# Designing a minibinder for a DUF4256 protein

The binder covers a patch of strands and loops on a bacterial DUF4256 domain-containing protein, where aromatic rings lie among polar and positively charged side chains. All structures and binding outcomes here are computed, and none comes from an experiment.

Target sequence: MTKKELTPAEQNNCIQILKERFEKNMHRHQDLDWQKIEERIINQPEKIWSLHQMEITGGEPDVIFYNDKTDEYYFVDCSAESPKERRSLAYDYEGQTSRKEHQPKNNAIDVAKSMKIELLTEEEYRLLQAVEIVDQKTSSWLKTPEKIRELGGSLFGDYRYGTVFIYHNGAQSYYAARGFRGILKV

Starting binder: SSPASERQAAGLSPEARRLLLRLQDALIEFLARYENPEEAEDYAEEIEKMDAEQLLDYAKNTLYAAEVLGLEGTPVAREIRRLREELKEELQ

Co-folded model of the target and the binder:
Amino acid sequence: MTKKELTPAEQNNCIQILKERFEKNMHRHQDLDWQKIEERIINQPEKIWSLHQMEITGGEPDVIFYNDKTDEYYFVDCSAESPKERRSLAYDYEGQTSRKEHQPKNNAIDVAKSMKIELLTEEEYRLLQAVEIVDQKTSSWLKTPEKIRELGGSLFGDYRYGTVFIYHNGAQSYYAARGFRGILKV
Amino acid sequence: SSPASERQAAGLSPEARRLLLRLQDALIEFLARYENPEEAEDYAEEIEKMDAEQLLDYAKNTLYAAEVLGLEGTPVAREIRRLREELKEELQ
């Protein structure tokens, strides 16, 4: 987890896991070609490292979108529930430290930063939910627009009652079933 | 009620404790009735671990979902709203 670099063998193993997941979940990919995606990431060891961090924390990263305006593939945590090792988090550091009692040990923004990934925006969360129903038991913090955050809100989403919901809590809020999903653009 | 629920109620006034436990039950009923009965036990386990502040926020979000779904007028949604307001007032 604190290791900054993967050996070539570890990188290859990470790519193989991602390939197998990609091939088992073709409904996610809108006819994207794994070979082109592999060629994109094989020369970016920092990106492979981030994908490995997503993997070992239970995220099950996979490709859900290609943005042809930016020429980027979107790897997103596609685990059925919010990644198991990234739960019980406040939204950000200010939220984490604002509680007088029962402060959570970490926050989503700092964890994502340590993994060199971002939280999903609402738009990106809806892209994910359009190809994979997730968060039927958990919920996930979303990257909150600064305007909303300045007013004291922090966004999260889930899938309840057959519908994707976007809600808000204060940034200090945390729950055992609340984590975050990361996005890595390659 | 569960050991987790009783732990979360500890230290509250008798009325606040009663309201907290009833609010938990009403939220669990709402999920069992309108979400997925196969998942209801998982939801109950999470709700029963919530402290009063968490529970009030969870109820607020459940009431928002009820409004979006057109369920705000159902008996259980009205009960959640009433209990949430009463518990919030009792904790002040």

The binder has 92 residues, and every residue named with a higher number belongs to the target. Each mutant is made from, and compared with, the best design so far, called the baseline.

## The loops and helix 4

Binder Glu39, in a loop, forms a salt bridge with target Lys137, while Tyr58 on helix 4 grazes Tyr175. How does affinity change with E39Y and Y58T?

Prediction: Computed affinity rises, and both mutations enter the baseline. Tyr39 rests against Gln136 and Lys137, Thr58 still only grazes Tyr175, and Glu46 gains a hydrogen bond to Ala177's backbone. Broader packing may help, though neither mutation is tested alone.

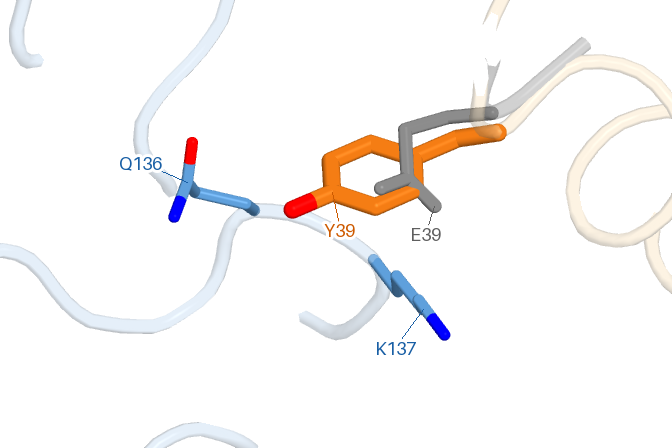
E39Y beside target Gln136 and Lys137, with the old side chain gray, the new one orange and target residues blue. Here and below, any dashes link polar atoms that lie close in one sampled model; the text counts only contacts that most of the models share.

On helix 4, Gln54 hydrogen-bonds with Tyr174's backbone and, through its own backbone, with Tyr175. Asn61 touches Tyr167 and hydrogen-bonds to Asn169. Do Q54N and N61M undermine the baseline?

Prediction: Yes, severely, and no reliable binding pose emerges. Shortening one amide side chain and removing the other probably disrupts their hydrogen bonds.

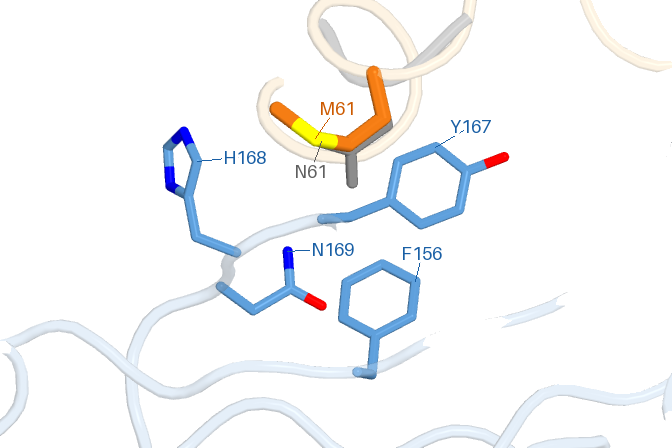
N61M near target Phe156, Tyr167, His168 and Asn169.

Does N61M alone, replacing the asparagine that meets Tyr167 and Asn169, improve binding?

Prediction: No, modelled binding declines sharply. Methionine lies against Phe156 and Tyr167, but the Asn169 hydrogen bond disappears, as does Gln54's backbone bond to Tyr175. Nonpolar contact seems a poor substitute for the amide.

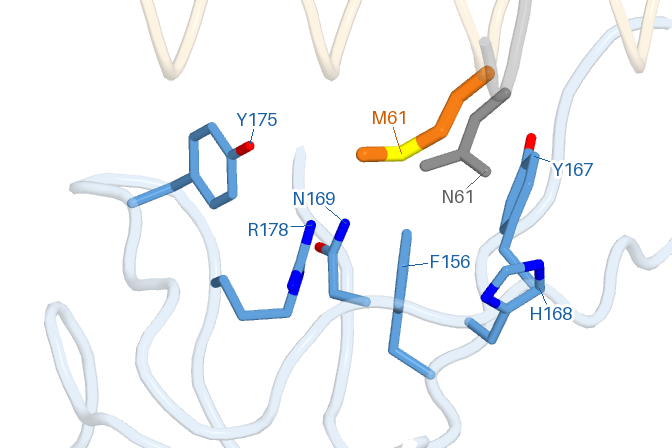
N61M among target Phe156, Tyr167, Asn169 and Tyr175.

Binder Met50, in a loop, leans on Tyr175. Is M50I harmful or helpful?

Prediction: Very harmful, apparently, leaving the binder's placement uncertain. Shorter, branched isoleucine may not reach the ring as flexible methionine does.

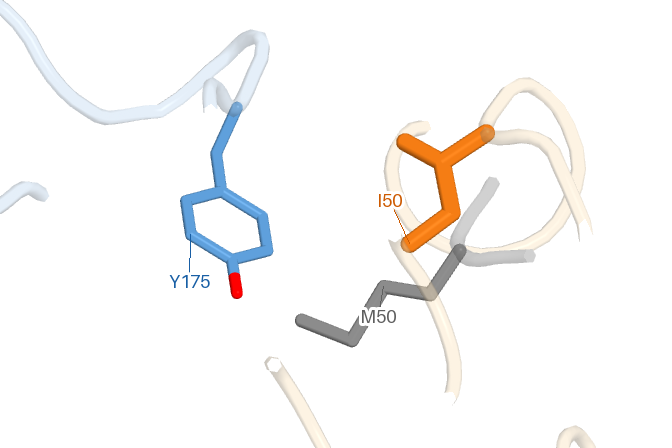
M50I beside target Tyr175.

## Helices 2 and 3

Leu31 on helix 2 brushes Tyr161, and Asp42 on helix 3 forms a salt bridge with Lys137. How does a mutant with L31D and D42H compare?

Prediction: It outperforms the baseline in computed affinity and replaces it. Asp31 pairs with positively charged Arg160, while His42 sits against Lys137 and hydrogen-bonds to its backbone. Tyr39 gains a hydrogen bond to Gln136, and Glu53 loses its salt bridge to Arg99. Together, the new polar contacts plausibly outweigh the lost ones.

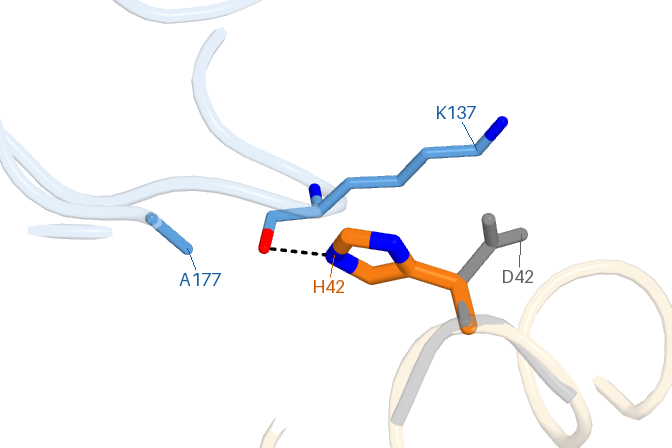
D42H near target Lys137 and Ala177.

## The aromatic patch and its neighbors

On helix 4, Tyr64 contacts Phe165 and Tyr167, and Ala65 nestles against Tyr161 and Phe165. Is Y64R with A65F enhancing, neutral or detrimental?

Prediction: Strongly detrimental, with no dependable model of the complex. Phenylalanine may crowd the target's rings, or arginine may sacrifice aromatic packing.

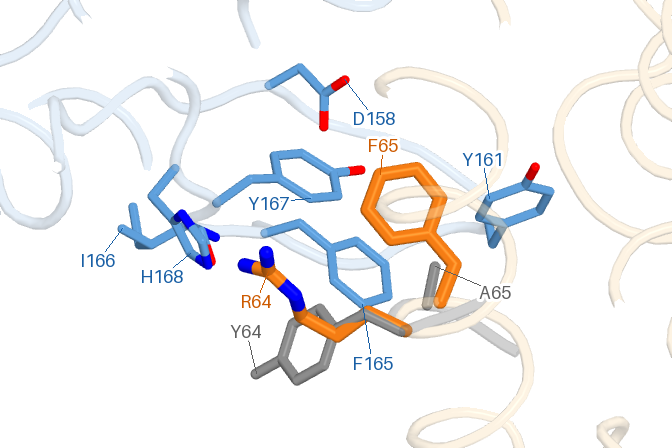
Y64R and A65F overlaid on the baseline pose, near target Tyr161, Phe165 and Tyr167.

What happens to affinity when A65L alone replaces the alanine beside Tyr161 and Phe165?

Prediction: Expected affinity falls steeply, and the binder cannot be placed reliably. The rings probably leave room for little more than a methyl group.

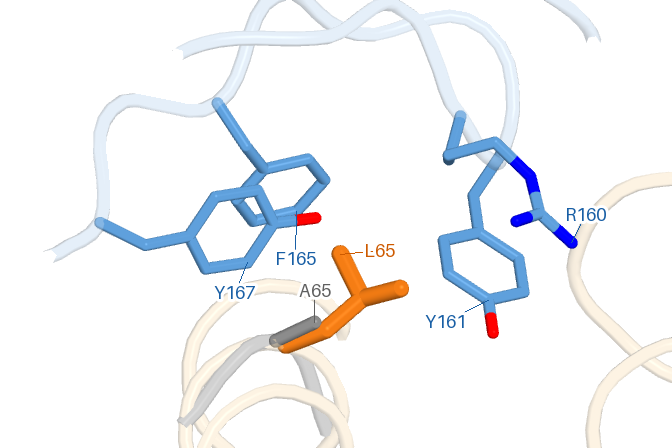
A65L overlaid on the baseline pose, near target Tyr161, Phe165 and Tyr167.

Tyr39 touches Lys137 and hydrogen-bonds to Gln136, while Val68 on helix 4 meets Phe165. Do Y39L and V68M undermine what the baseline does well?

Prediction: Yes, badly, and no convincing pose remains. Leucine lacks tyrosine's ring and hydroxyl, and methionine may be too long beside Phe165. Either could be responsible.

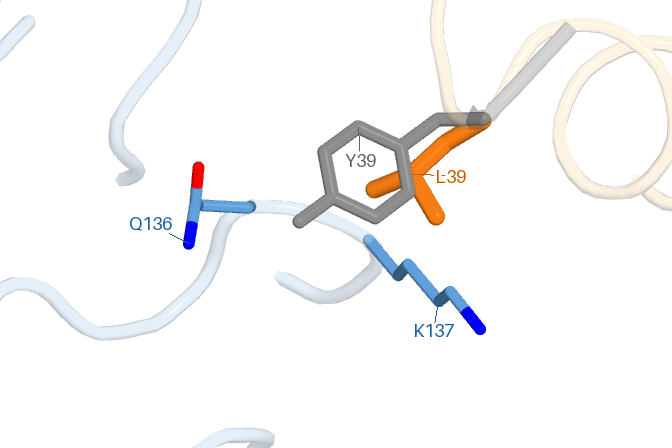
Y39L overlaid on the baseline pose, beside target Gln136 and Lys137.

Ala65 presents its methyl group to Tyr161 and Phe165. Does A65T improve binding?

Prediction: No, computed binding declines greatly, and the docking is uncertain. Even this modest, polar enlargement fares poorly, as nonpolar leucine does, suggesting that size is the constraint.

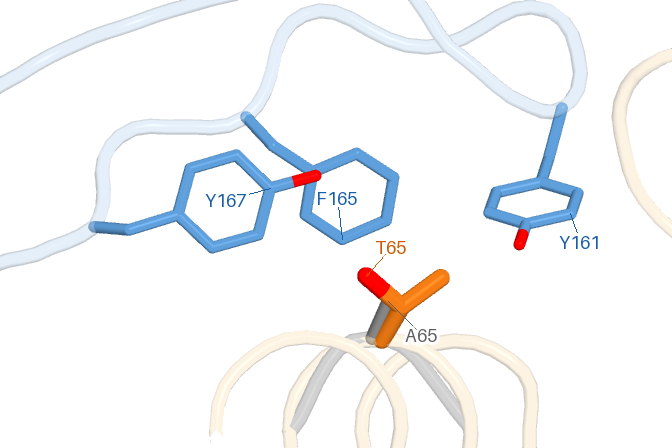
A65T overlaid on the baseline pose, near target Tyr161, Phe165 and Tyr167.

Glu46 on helix 3 touches Ala177, and Leu69 on helix 4 lies against Tyr161 and Phe165. Are E46L and L69S harmful or helpful?

Prediction: Very harmful together, it seems, with no trustworthy pose. Small, polar serine may leave the rings uncovered, although E46L could also contribute.

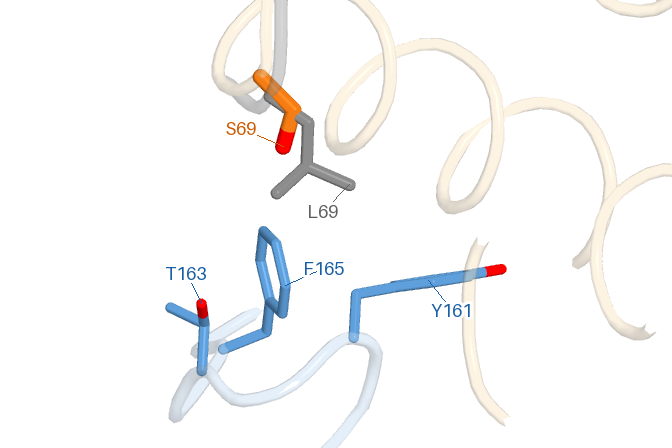
L69S overlaid on the baseline pose, near target Tyr161, Thr163 and Phe165.

Tyr39 contacts Gln136 and Lys137, and Tyr43 on helix 3 rests on Arg160. How does a mutant with Y39R and Y43I compare?

Prediction: It falls far short of the baseline, and its contacts cannot be assigned. Lys137 may repel the arginine, and removing both rings may cost packing.

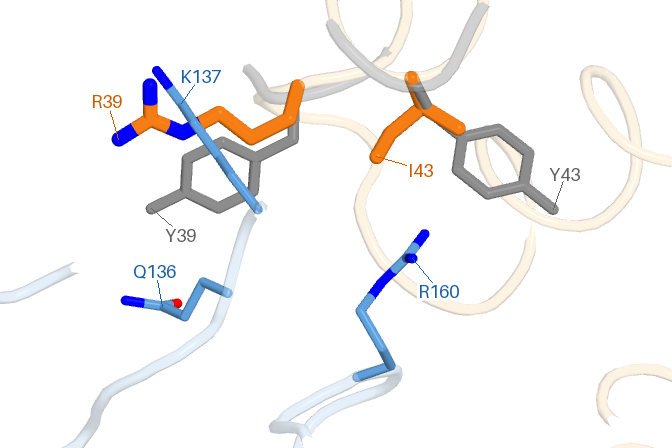
Y39R and Y43I overlaid on the baseline pose, near target Gln136, Lys137 and Arg160.

Leu69 meets both Tyr161 and Phe165. Is L69M enhancing, neutral or detrimental?

Prediction: Highly detrimental, with the bound arrangement left in doubt. Since methionine is also hydrophobic, leucine's branched shape probably matters.

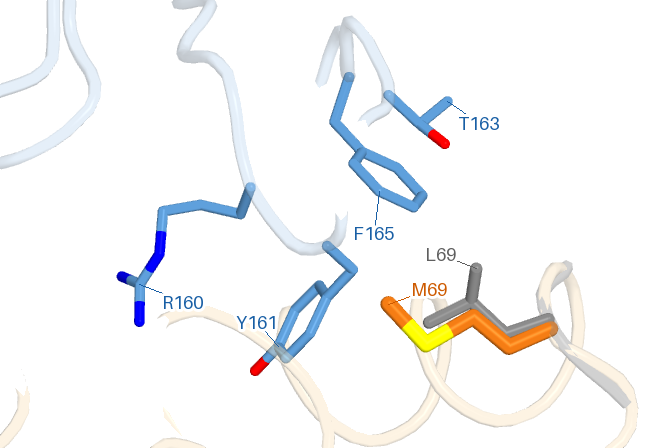
L69M overlaid on the baseline pose, near target Tyr161 and Phe165.

## Around target Tyr161, Asn169 and Lys137

Binder Glu35, in a loop, lies against Arg160 and Tyr161, forming a salt bridge with the first and a hydrogen bond to the second's backbone. How does E35D change affinity?

Prediction: Modelled affinity rises, and Asp35 joins the baseline. It keeps the same interactions, while Tyr39 loses its hydrogen bond to Gln136. The contacts do not explain the gain, though a shorter side chain may be easier to hold in place.

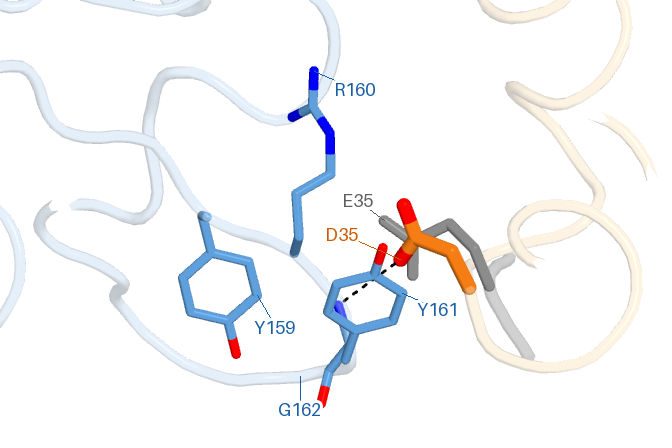
E35D beside target Tyr159, Arg160, Tyr161 and Gly162.

Phe30 on helix 2 touches Tyr161, while Asn61 now contacts Phe156 and Tyr167 and still hydrogen-bonds to Asn169. Do F30M and N61I undermine the baseline?

Prediction: Yes, they weaken computed binding. Both keep their packing partners, but the Asn169 hydrogen bond goes, as does Lys60's bond to His168's backbone. This echoes N61M, although F30M may share the blame.

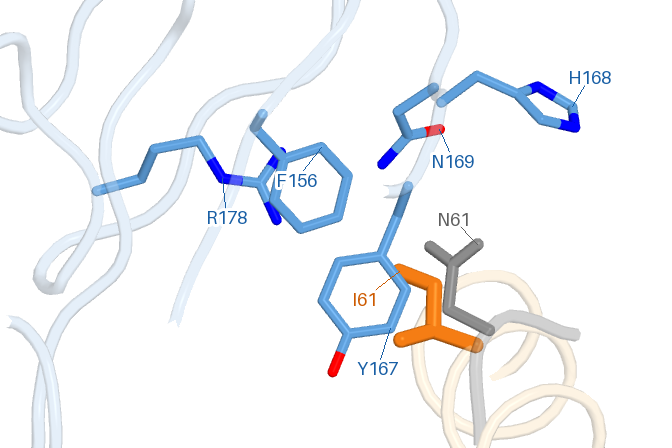
N61I near target Phe156, Tyr167, His168 and Asn169.

Asp35 pairs with Arg160 and hydrogen-bonds to Tyr161's backbone. Does D35Y improve binding?

Prediction: No, expected binding declines. Tyrosine still touches both residues and hydrogen-bonds to the backbones of Gln136 and Tyr159, but loses aspartate's salt bridge and hydrogen bond. A negative charge seems more valuable here.

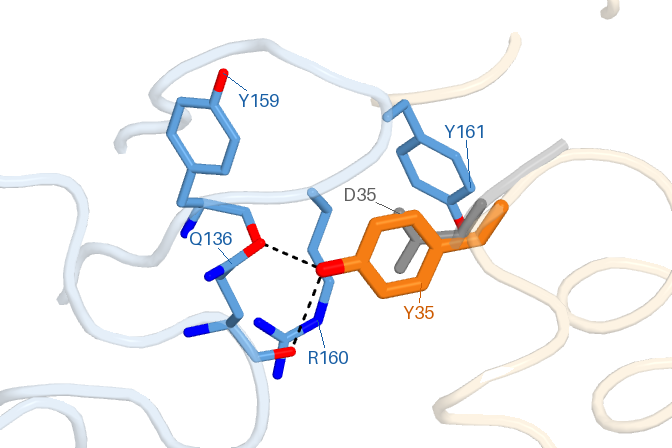
D35Y near target Gln136, Tyr159, Arg160 and Tyr161.

Tyr39 rests against Gln136 and Lys137, and Glu46 against Ala177. Are Y39F and E46K harmful or helpful?

Prediction: Very harmful, apparently, and no pose is well supported. A charge reversal facing a surface rich in lysine and arginine may be costly, but the missing hydroxyl cannot be ruled out.

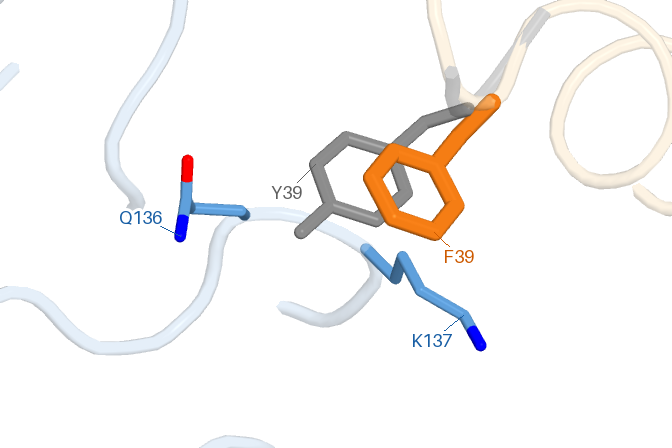
Y39F overlaid on the baseline pose, beside target Gln136 and Lys137.

## The whole interface

The best design carries L31D, E35D, E39Y, D42H and Y58T. It is predicted to bind far better than the starting binder, and its interface is modelled with confidence.

Final binder: SSPASERQAAGLSPEARRLLLRLQDALIEFDARYDNPEYAEHYAEEIEKMDAEQLLDTAKNTLYAAEVLGLEGTPVAREIRRLREELKEELQ

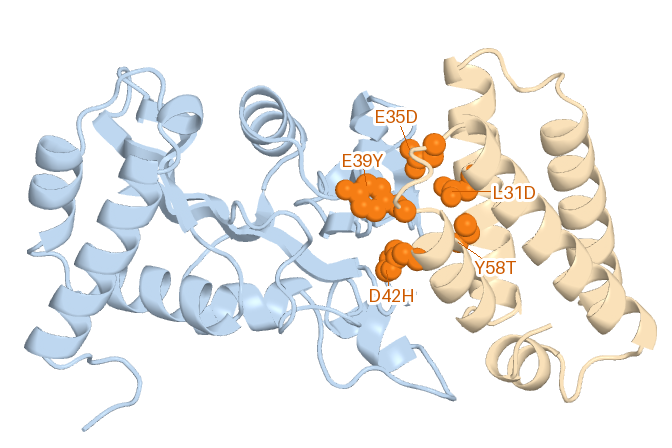
The final complex, with the target pale blue, the binder pale orange and side chains that differ from the start as orange spheres.

What does this target want from a binder? The predictions favor a close nonpolar fit over target Tyr161, Phe165 and Tyr167, supplied by binder Phe30, Tyr34, Tyr64, Ala65, Val68 and Leu69. Single mutations argue for a tiny side chain at binder position 65, leucine at 69 and methionine at 50, against Tyr175.

Around that core, they favor a short acid at 35 for Arg160 and an amide at 61 for Asn169. Tyr39 and His42 near Lys137, Asp31, Glu46 and Gln54 also look worth keeping, though the evidence comes only from paired mutations. The predictions discourage enlarging Ala65, trading the polar contacts at 35 or 61 for bulk, and treating hydrophobic side chains as interchangeable.